Researcher: The target is a carboxypeptidase regulatory-like domain-containing protein from Planctomycetaceae.

Target sequence: MNRRSFNLVSLFNLFIFTLAGCTGATEPKLPELIPAMGTVSVDDKPAAGVTVRFVPKTGTPGNGSSAVTDEKGSFVLNYINGAAGIPPGAYDVTFSKFEMPDGSAVSQDIQPESVGAKQVIPNQYTNVPSGKEANVSAESDFFEFKL

Starting minibinder: GLTATIWIAKIFRGEYAVDVEIDGETEYFNAKKNSKDNIITVTYDYDGKKLTFKIKIISKDDFELDEVNDDDVDVEIYVYQ

Backbone model:
Amino acid sequence: MNRRSFNLVSLFNLFIFTLAGCTGATEPKLPELIPAMGTVSVDDKPAAGVTVRFVPKTGTPGNGSSAVTDEKGSFVLNYINGAAGIPPGAYDVTFSKFEMPDGSAVSQDIQPESVGAKQVIPNQYTNVPSGKEANVSAESDFFEFKL
Amino acid sequence: GLTATIWIAKIFRGEYAVDVEIDGETEYFNAKKNSKDNIITVTYDYDGKKLTFKIKIISKDDFELDEVNDDDVDVEIYVYQ
Repeated sequence: MNRRSFNLVSLFNLFIFTLAGCTGATEPKLPELIPAMGTVSVDDKPAAGVTVRFVPKTGTPGNGSSAVTDEKGSFVLNYINGAAGIPPGAYDVTFSKFEMPDGSAVSQDIQPESVGAKQVIPNQYTNVPSGKEANVSAESDFFEFKL
Repeated sequence: GLTATIWIAKIFRGEYAVDVEIDGETEYFNAKKNSKDNIITVTYDYDGKKLTFKIKIISKDDFELDEVNDDDVDVEIYVYQ
């Protein structure tokens, strides 16, 4: 029996004892998030469907944030819990887009190689170090990435 | 004894956020699973003492403590909504 799904009594007791939330479940204190957004272009063209990851550098709190670019190449960052924003700090930024041979998208639950998908972002930008960085603050919250 | 509260989420294929709180101090880890045994390993530095947590992935929403390298540490595991 896994801990998440299991009985209402155990869940109530655990949350009431360890957490002070109004809904009975309180996550650990998350870093403060600030709204942040940006754009991605490849060869001077807006790049749609690109997964953008802000990977925390040493000393930056939290797990980072990510987004997928829209048809205009624009993105708005979400933290791992779905909340809008990103913790202030320094980040390496990576970019990824896998496509099937017919140009269709690949589910994040599938190993791209198992279905014949190919990375269409130049490999230098797909892993840390990518050569692309961001310093996020209230004064620096919009990022233009030209790949 | 210490209590370690661990909050987990899958964030990308094979990659998990594993956030460990002890005495009100949270360390944030982005860790890849070992594909051979589906175990995530993170090491929390508790004032110079290295506490290593091995967590077995049962499913995207189900995780178990496999091992912690200190018998006096009580571990509670939760999953982010």

Modeller: All structures and binding effects here are predictions from scoring modelled interfaces, not measurements.

Researcher: What happens in the first trial, with binder changes W7R and D62H?

Modeller: The predicted effect is strongly negative. W7, in the first strand, lies against target T26, E27 and P28, while D62 only grazes the target. The variant has no reliable pose. Losing the broad aromatic face may matter, but the changes are not separated.

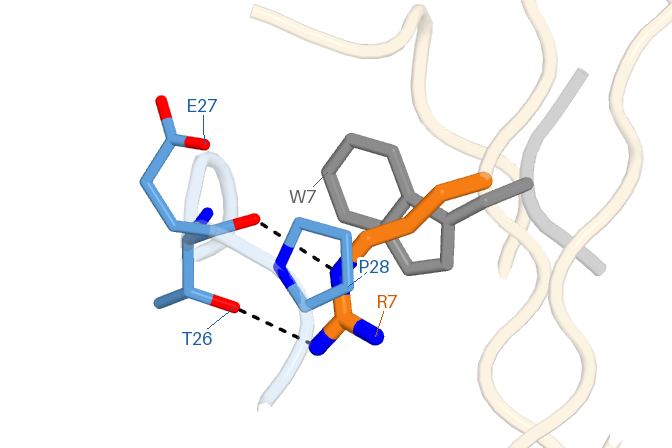
W7R beside target T26, E27 and P28, with the old side chain gray, the new one orange and target residues blue. Here and below, any dashes link polar atoms that lie close in one sampled model; a bond that most other predictions lack is treated as absent in the text.

Researcher: What about I11L with Y80I?

Modeller: They are predicted to be neutral. Leucine keeps the first strand's contact with target I80. In a shifted pose, the isoleucine at binder loop position 80 loses tyrosine's packing against target E27, P28 and I80, which suggests that ring is dispensable here.

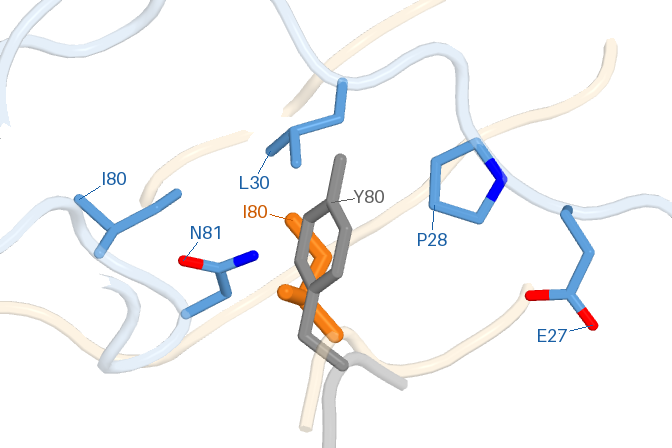
Y80I near target E27, P28, L30, I80 and N81.

Researcher: And F12P with S35I?

Modeller: Predicted affinity increases. F12 rests on target R53; after a pose shift, P12 hydrogen-bonds to it through the backbone. In a binder loop, S35 has no steady contact, whereas the larger, nonpolar I35 meets helical target E113 and S114 and nearby Q111. Either could help, and both enter the parent sequence.

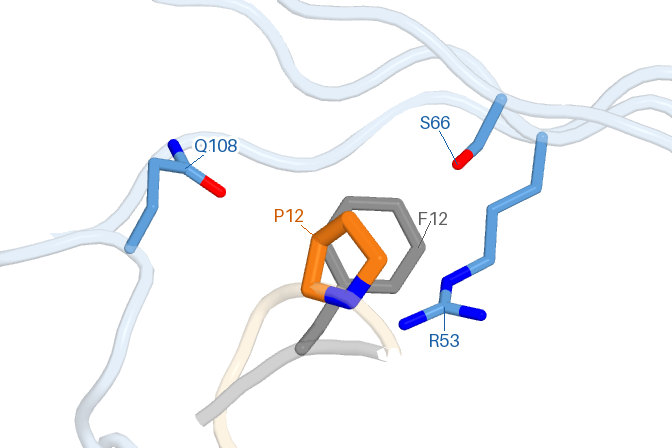
F12P near target R53, S66 and Q108, with the old binder overlaid on the new pose.

Researcher: How do P12Q and G14K fare?

Modeller: The pair is predicted to be neutral. Q12 gives up the bond to target R53, while K14, replacing a loop glycine with little contact, hydrogen-bonds to target Q111. Gains and losses may cancel, and the parent sequence stays.

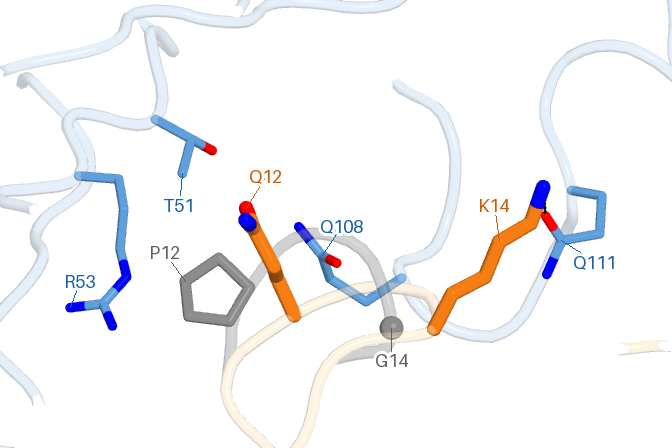
G14K and P12Q near target T51, R53, Q108 and Q111, with the old binder overlaid on the new pose.

Researcher: What does R13Y do?

Modeller: It is predicted to be beneficial. This loop arginine already touches target T51, F98, Q108 and P112. Tyrosine keeps that packing, adds target S96 and V106, and trades a hydrogen bond to T51 for one to the F98 backbone. A ring with a polar tip plausibly suits this partly nonpolar pocket. Y13 joins the parent sequence.

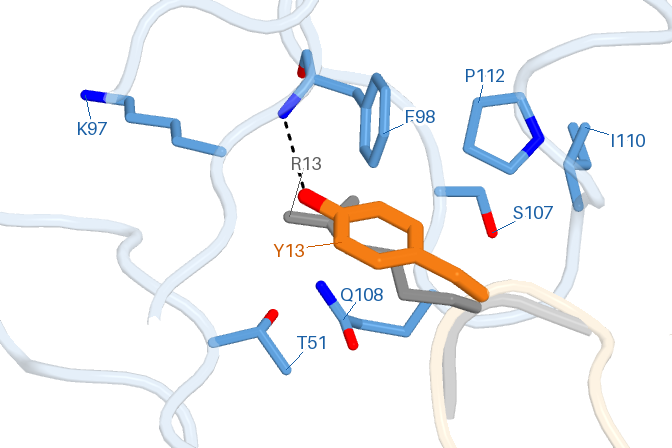
R13Y among target T51, K97, F98, S107, Q108, I110 and P112.

Researcher: And Y80F?

Modeller: Predicted affinity is about unchanged. The pose shifts, and the ring keeps target P28 and I80 while exchanging E27 for L30 and N81. The hydroxyl seems unnecessary, but the change is not kept.

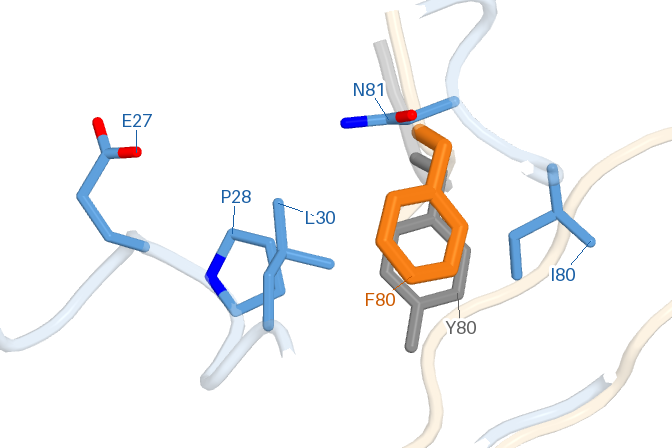
Y80F near target E27, P28, L30, I80 and N81.

Researcher: What about A9F with K10A?

Modeller: This variant is superior by the score. In the first strand, A9 reaches only target I80, whereas F9 also covers P28, L30 and N81. Position 10 makes little contact before or after. Elsewhere, binder E21 gains a salt bridge to target K29. Covering a largely hydrophobic patch is a plausible cause, though not isolated. Both changes carry forward.

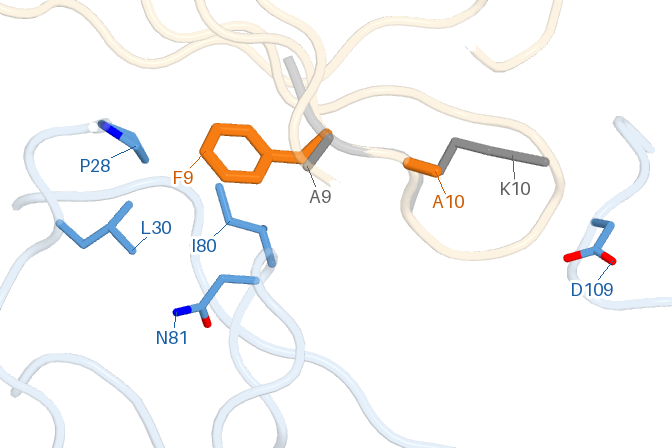
A9F and K10A near target P28, L30, I80, N81 and D109.

Researcher: How does P12D compare?

Modeller: Predicted affinity decreases sharply. Aspartate forms a salt bridge with target R53, but proline's backbone bond to R53 and packing on target T51 disappear. The pose shifts, and binder Y13 loses target T51 and S96. The charge pair apparently cannot repay that disruption.

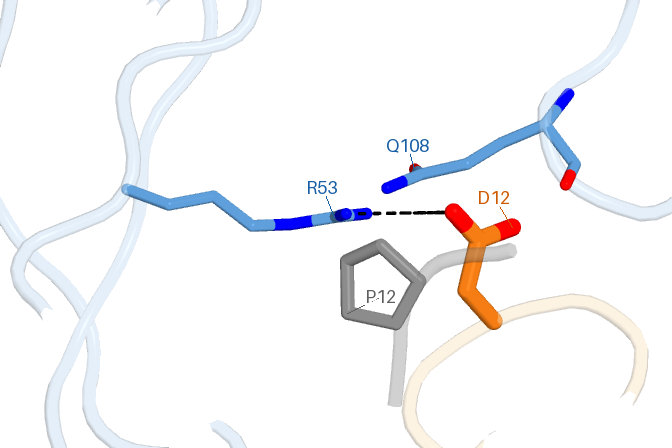
P12D near target R53 and Q108, with the old binder overlaid on the new pose.

Researcher: And N30V?

Modeller: It is predicted to destabilize the complex greatly. N30, in the third strand, hydrogen-bonds to both the backbone and side chain of target N63. Valine's side chain cannot do that and makes only glancing contact, so the amide appears important.

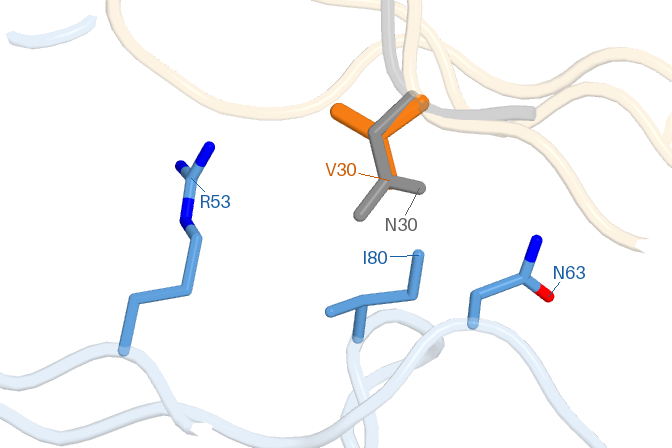
N30V near target R53, N63 and I80.

Researcher: What comes of E21F with Y28I?

Modeller: The result is far inferior by the score. In the second strand, F21 exchanges the salt bridge to target K29 for packing on target T26, E27 and P28. In the third, I28 keeps target G62 and N63 but loses P61. Binder F9 also loses contacts, and neither change can be singled out.

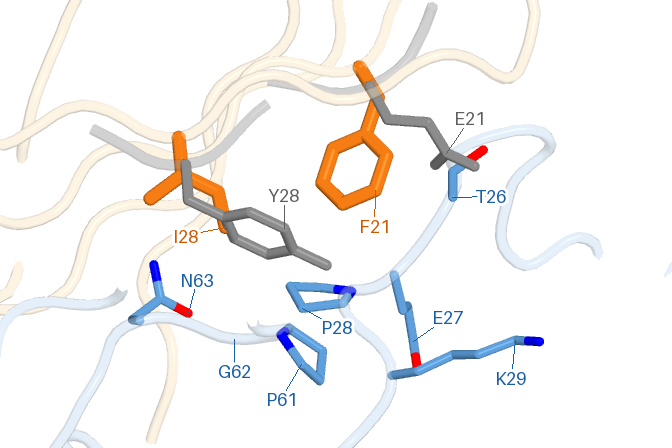
Y28I and E21F near target T26, E27, P28, K29, P61, G62 and N63.

Researcher: And P12G with Y13R?

Modeller: They are predicted to be strongly deleterious. Flexible glycine loses target T51 and R53. In the shifted pose, arginine abandons target T51, S96, F98 and V106 and bonds to the backbone of target S107, Q108 and I110. Those bonds seem a poor substitute for a filled pocket.

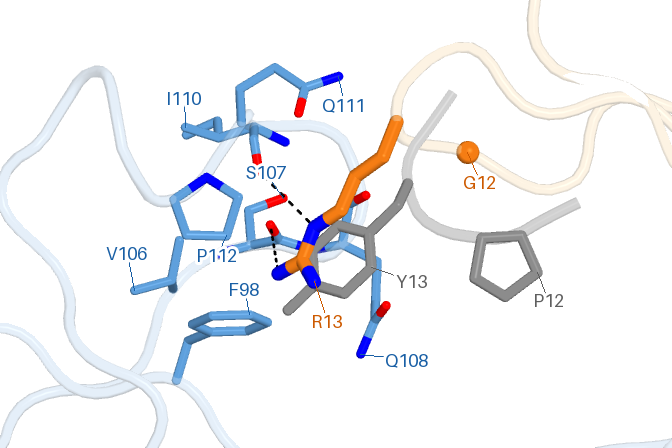
Y13R and P12G near target F98, V106, S107, Q108, I110, Q111 and P112, with the old binder overlaid on the new pose.

Researcher: What about Y13E with E21Q?

Modeller: The predicted effect is neutral. Glutamate still packs against target T51, F98 and P112, hydrogen-bonds to T51 and S96, and forms a salt bridge with R53. Q21 loses target K29. The pocket apparently accepts a polar solution too, but the parent sequence stays.

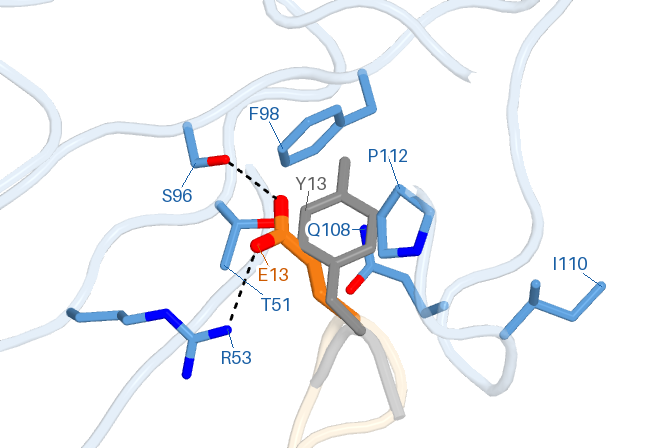
Y13E among target T51, R53, S96, F98, Q108, I110 and P112.

Researcher: And E21Q with I35N?

Modeller: Predicted affinity decreases greatly. The salt bridge to target K29 goes again, the pose shifts, and polar N35 only brushes target Q111, losing E113 and S114. Since E21Q is tolerated alongside Y13E, I35N is the likelier cause, though E13 could have masked a cost.

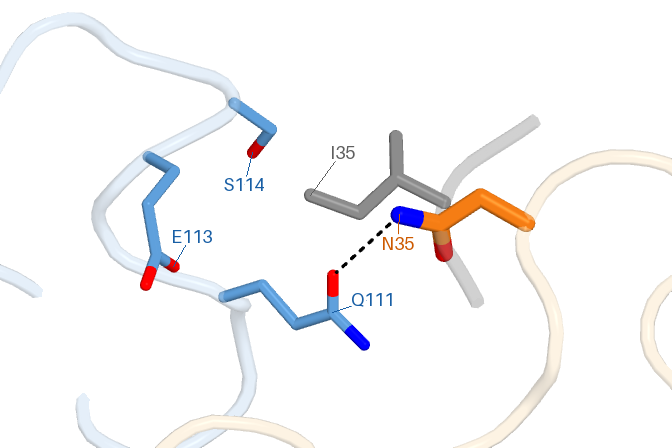
I35N near target Q111, E113 and S114.

Researcher: What does P12S do?

Modeller: Its predicted effect is strongly negative. Serine loses target T51 and R53, the pose moves, and binder I11 and Y13 lose target I80 and T51, respectively. Proline's rigidity may position its neighbours, although glutamine is tolerated alongside G14K in an earlier parent sequence.

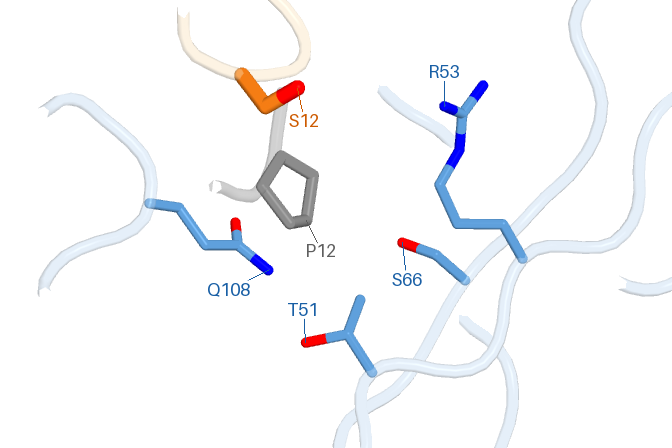
P12S near target T51, R53, S66 and Q108.

Researcher: How about Y13F with D19E?

Modeller: The variant is far inferior by the score. Phenylalanine lacks the hydroxyl available for bonding to the target F98 backbone, and glutamate lengthens a second-strand side chain that hydrogen-bonds to target N63. With no dependable pose, the contacts cannot show which matters.

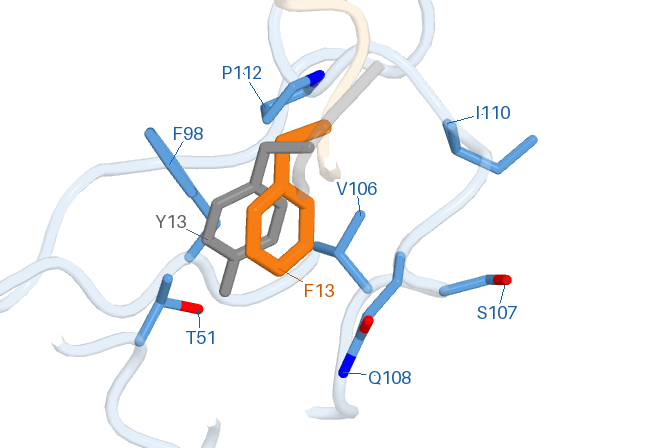
Y13F near target T51, F98, V106, S107, Q108, I110 and P112.

Researcher: And W7Y with Y13K?

Modeller: They are predicted to destabilize the complex severely. A smaller ring replaces the one on target T26, E27 and P28, and a positive charge replaces tyrosine near target R53. Either might hurt, but the pose is too uncertain to tell.

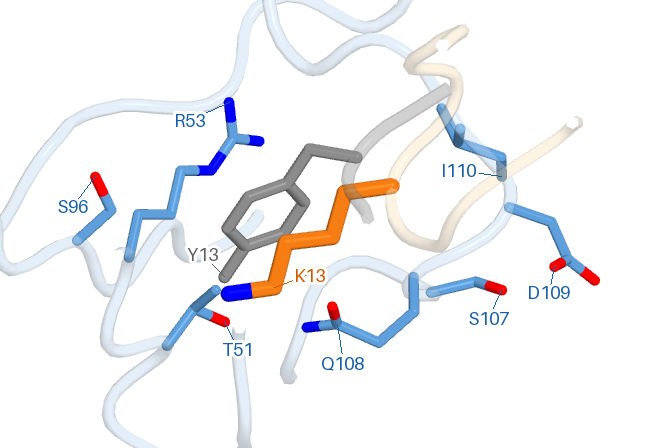
Y13K near target T51, R53, S96, S107, Q108, D109 and I110, with the variant overlaid on the parent's pose.

Researcher: What about G14N with Y28F?

Modeller: Predicted affinity decreases steeply. N14 touches target Q111 but loses glycine's backbone bond to target Q108. F28 retains target P61, G62 and N63, while binder F9 loses target P28 and L30. The cause is unclear, especially as K14 is tolerated in an earlier pairing.

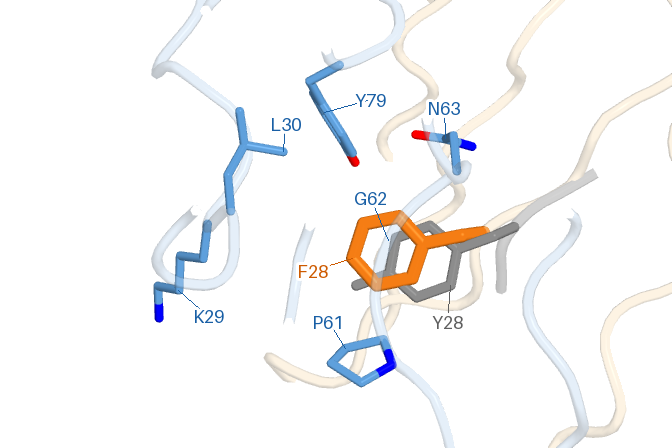
Y28F near target K29, L30, P61, G62, N63 and Y79.

Researcher: And P12H with Y80R?

Modeller: The pair is predicted to be highly deleterious. Histidine contacts target T51, R53 and Q108 but lacks the backbone bond to R53. Arginine keeps target P28 and loses N81, and the pose shifts. The other position 12 results make histidine suspect, without clearing arginine.

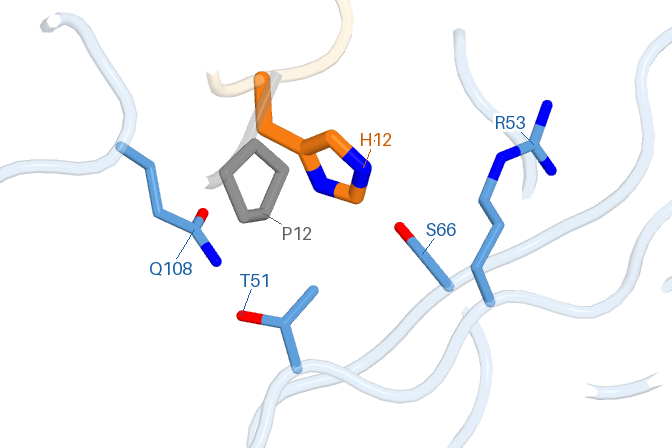
P12H near target T51, R53, S66 and Q108.

Researcher: What happens with I11P?

Modeller: The predicted effect is large and negative. Contact with target I80 disappears, the pose shifts, and binder Y13 loses its bond to target F98. Unlike leucine, proline lacks a backbone NH and may distort the strand.

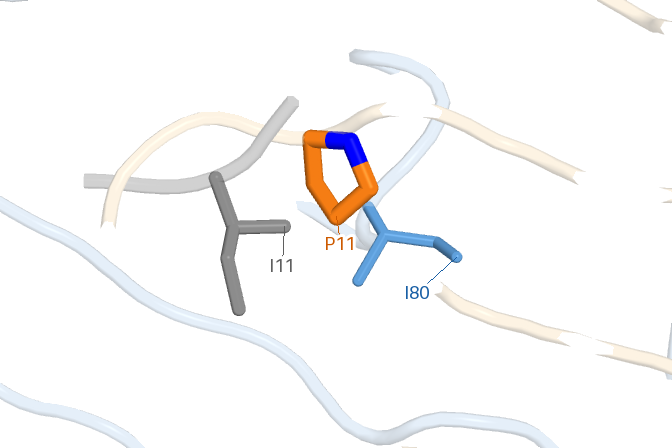
I11P beside target I80.

Researcher: Which design is best overall?

Modeller: The one carrying A9F, K10A, F12P, R13Y and S35I. It is far superior to the start by the score, with a confidently predicted interface.

Final sequence: GLTATIWIFAIPYGEYAVDVEIDGETEYFNAKKNIKDNIITVTYDYDGKKLTFKIKIISKDDFELDEVNDDDVDVEIYVYQ

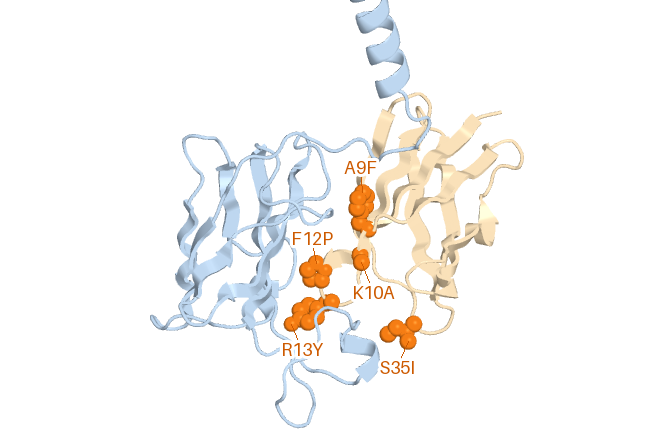
The final complex, with the target pale blue, the binder pale orange and side chains that differ from the start as orange spheres.

Researcher: What does this target want from a binder?

Modeller: The predictions favor nonpolar bulk on its loops: binder W7 over target T26 to P28, F9 over P28, L30 and I80, isoleucine or leucine at binder 11 against I80, and binder I35 against target Q111, E113 and S114. They favor proline at binder 12 beside target R53, followed by tyrosine in the pocket around target T51, F98 and P112, where glutamate also seems acceptable.

Target N63 calls for hydrogen-bonding partners, particularly binder N30, with D19 and Y28 alongside. Binder E15 and E21 complement target R53 and K29, while binder 80 tolerates phenylalanine or isoleucine. The predictions disfavor proline at binder 11, aspartate or serine at 12, and valine at 30. Replacing W7 or I35, or putting a positive charge at 13, also looks risky, though that evidence comes mostly from paired changes.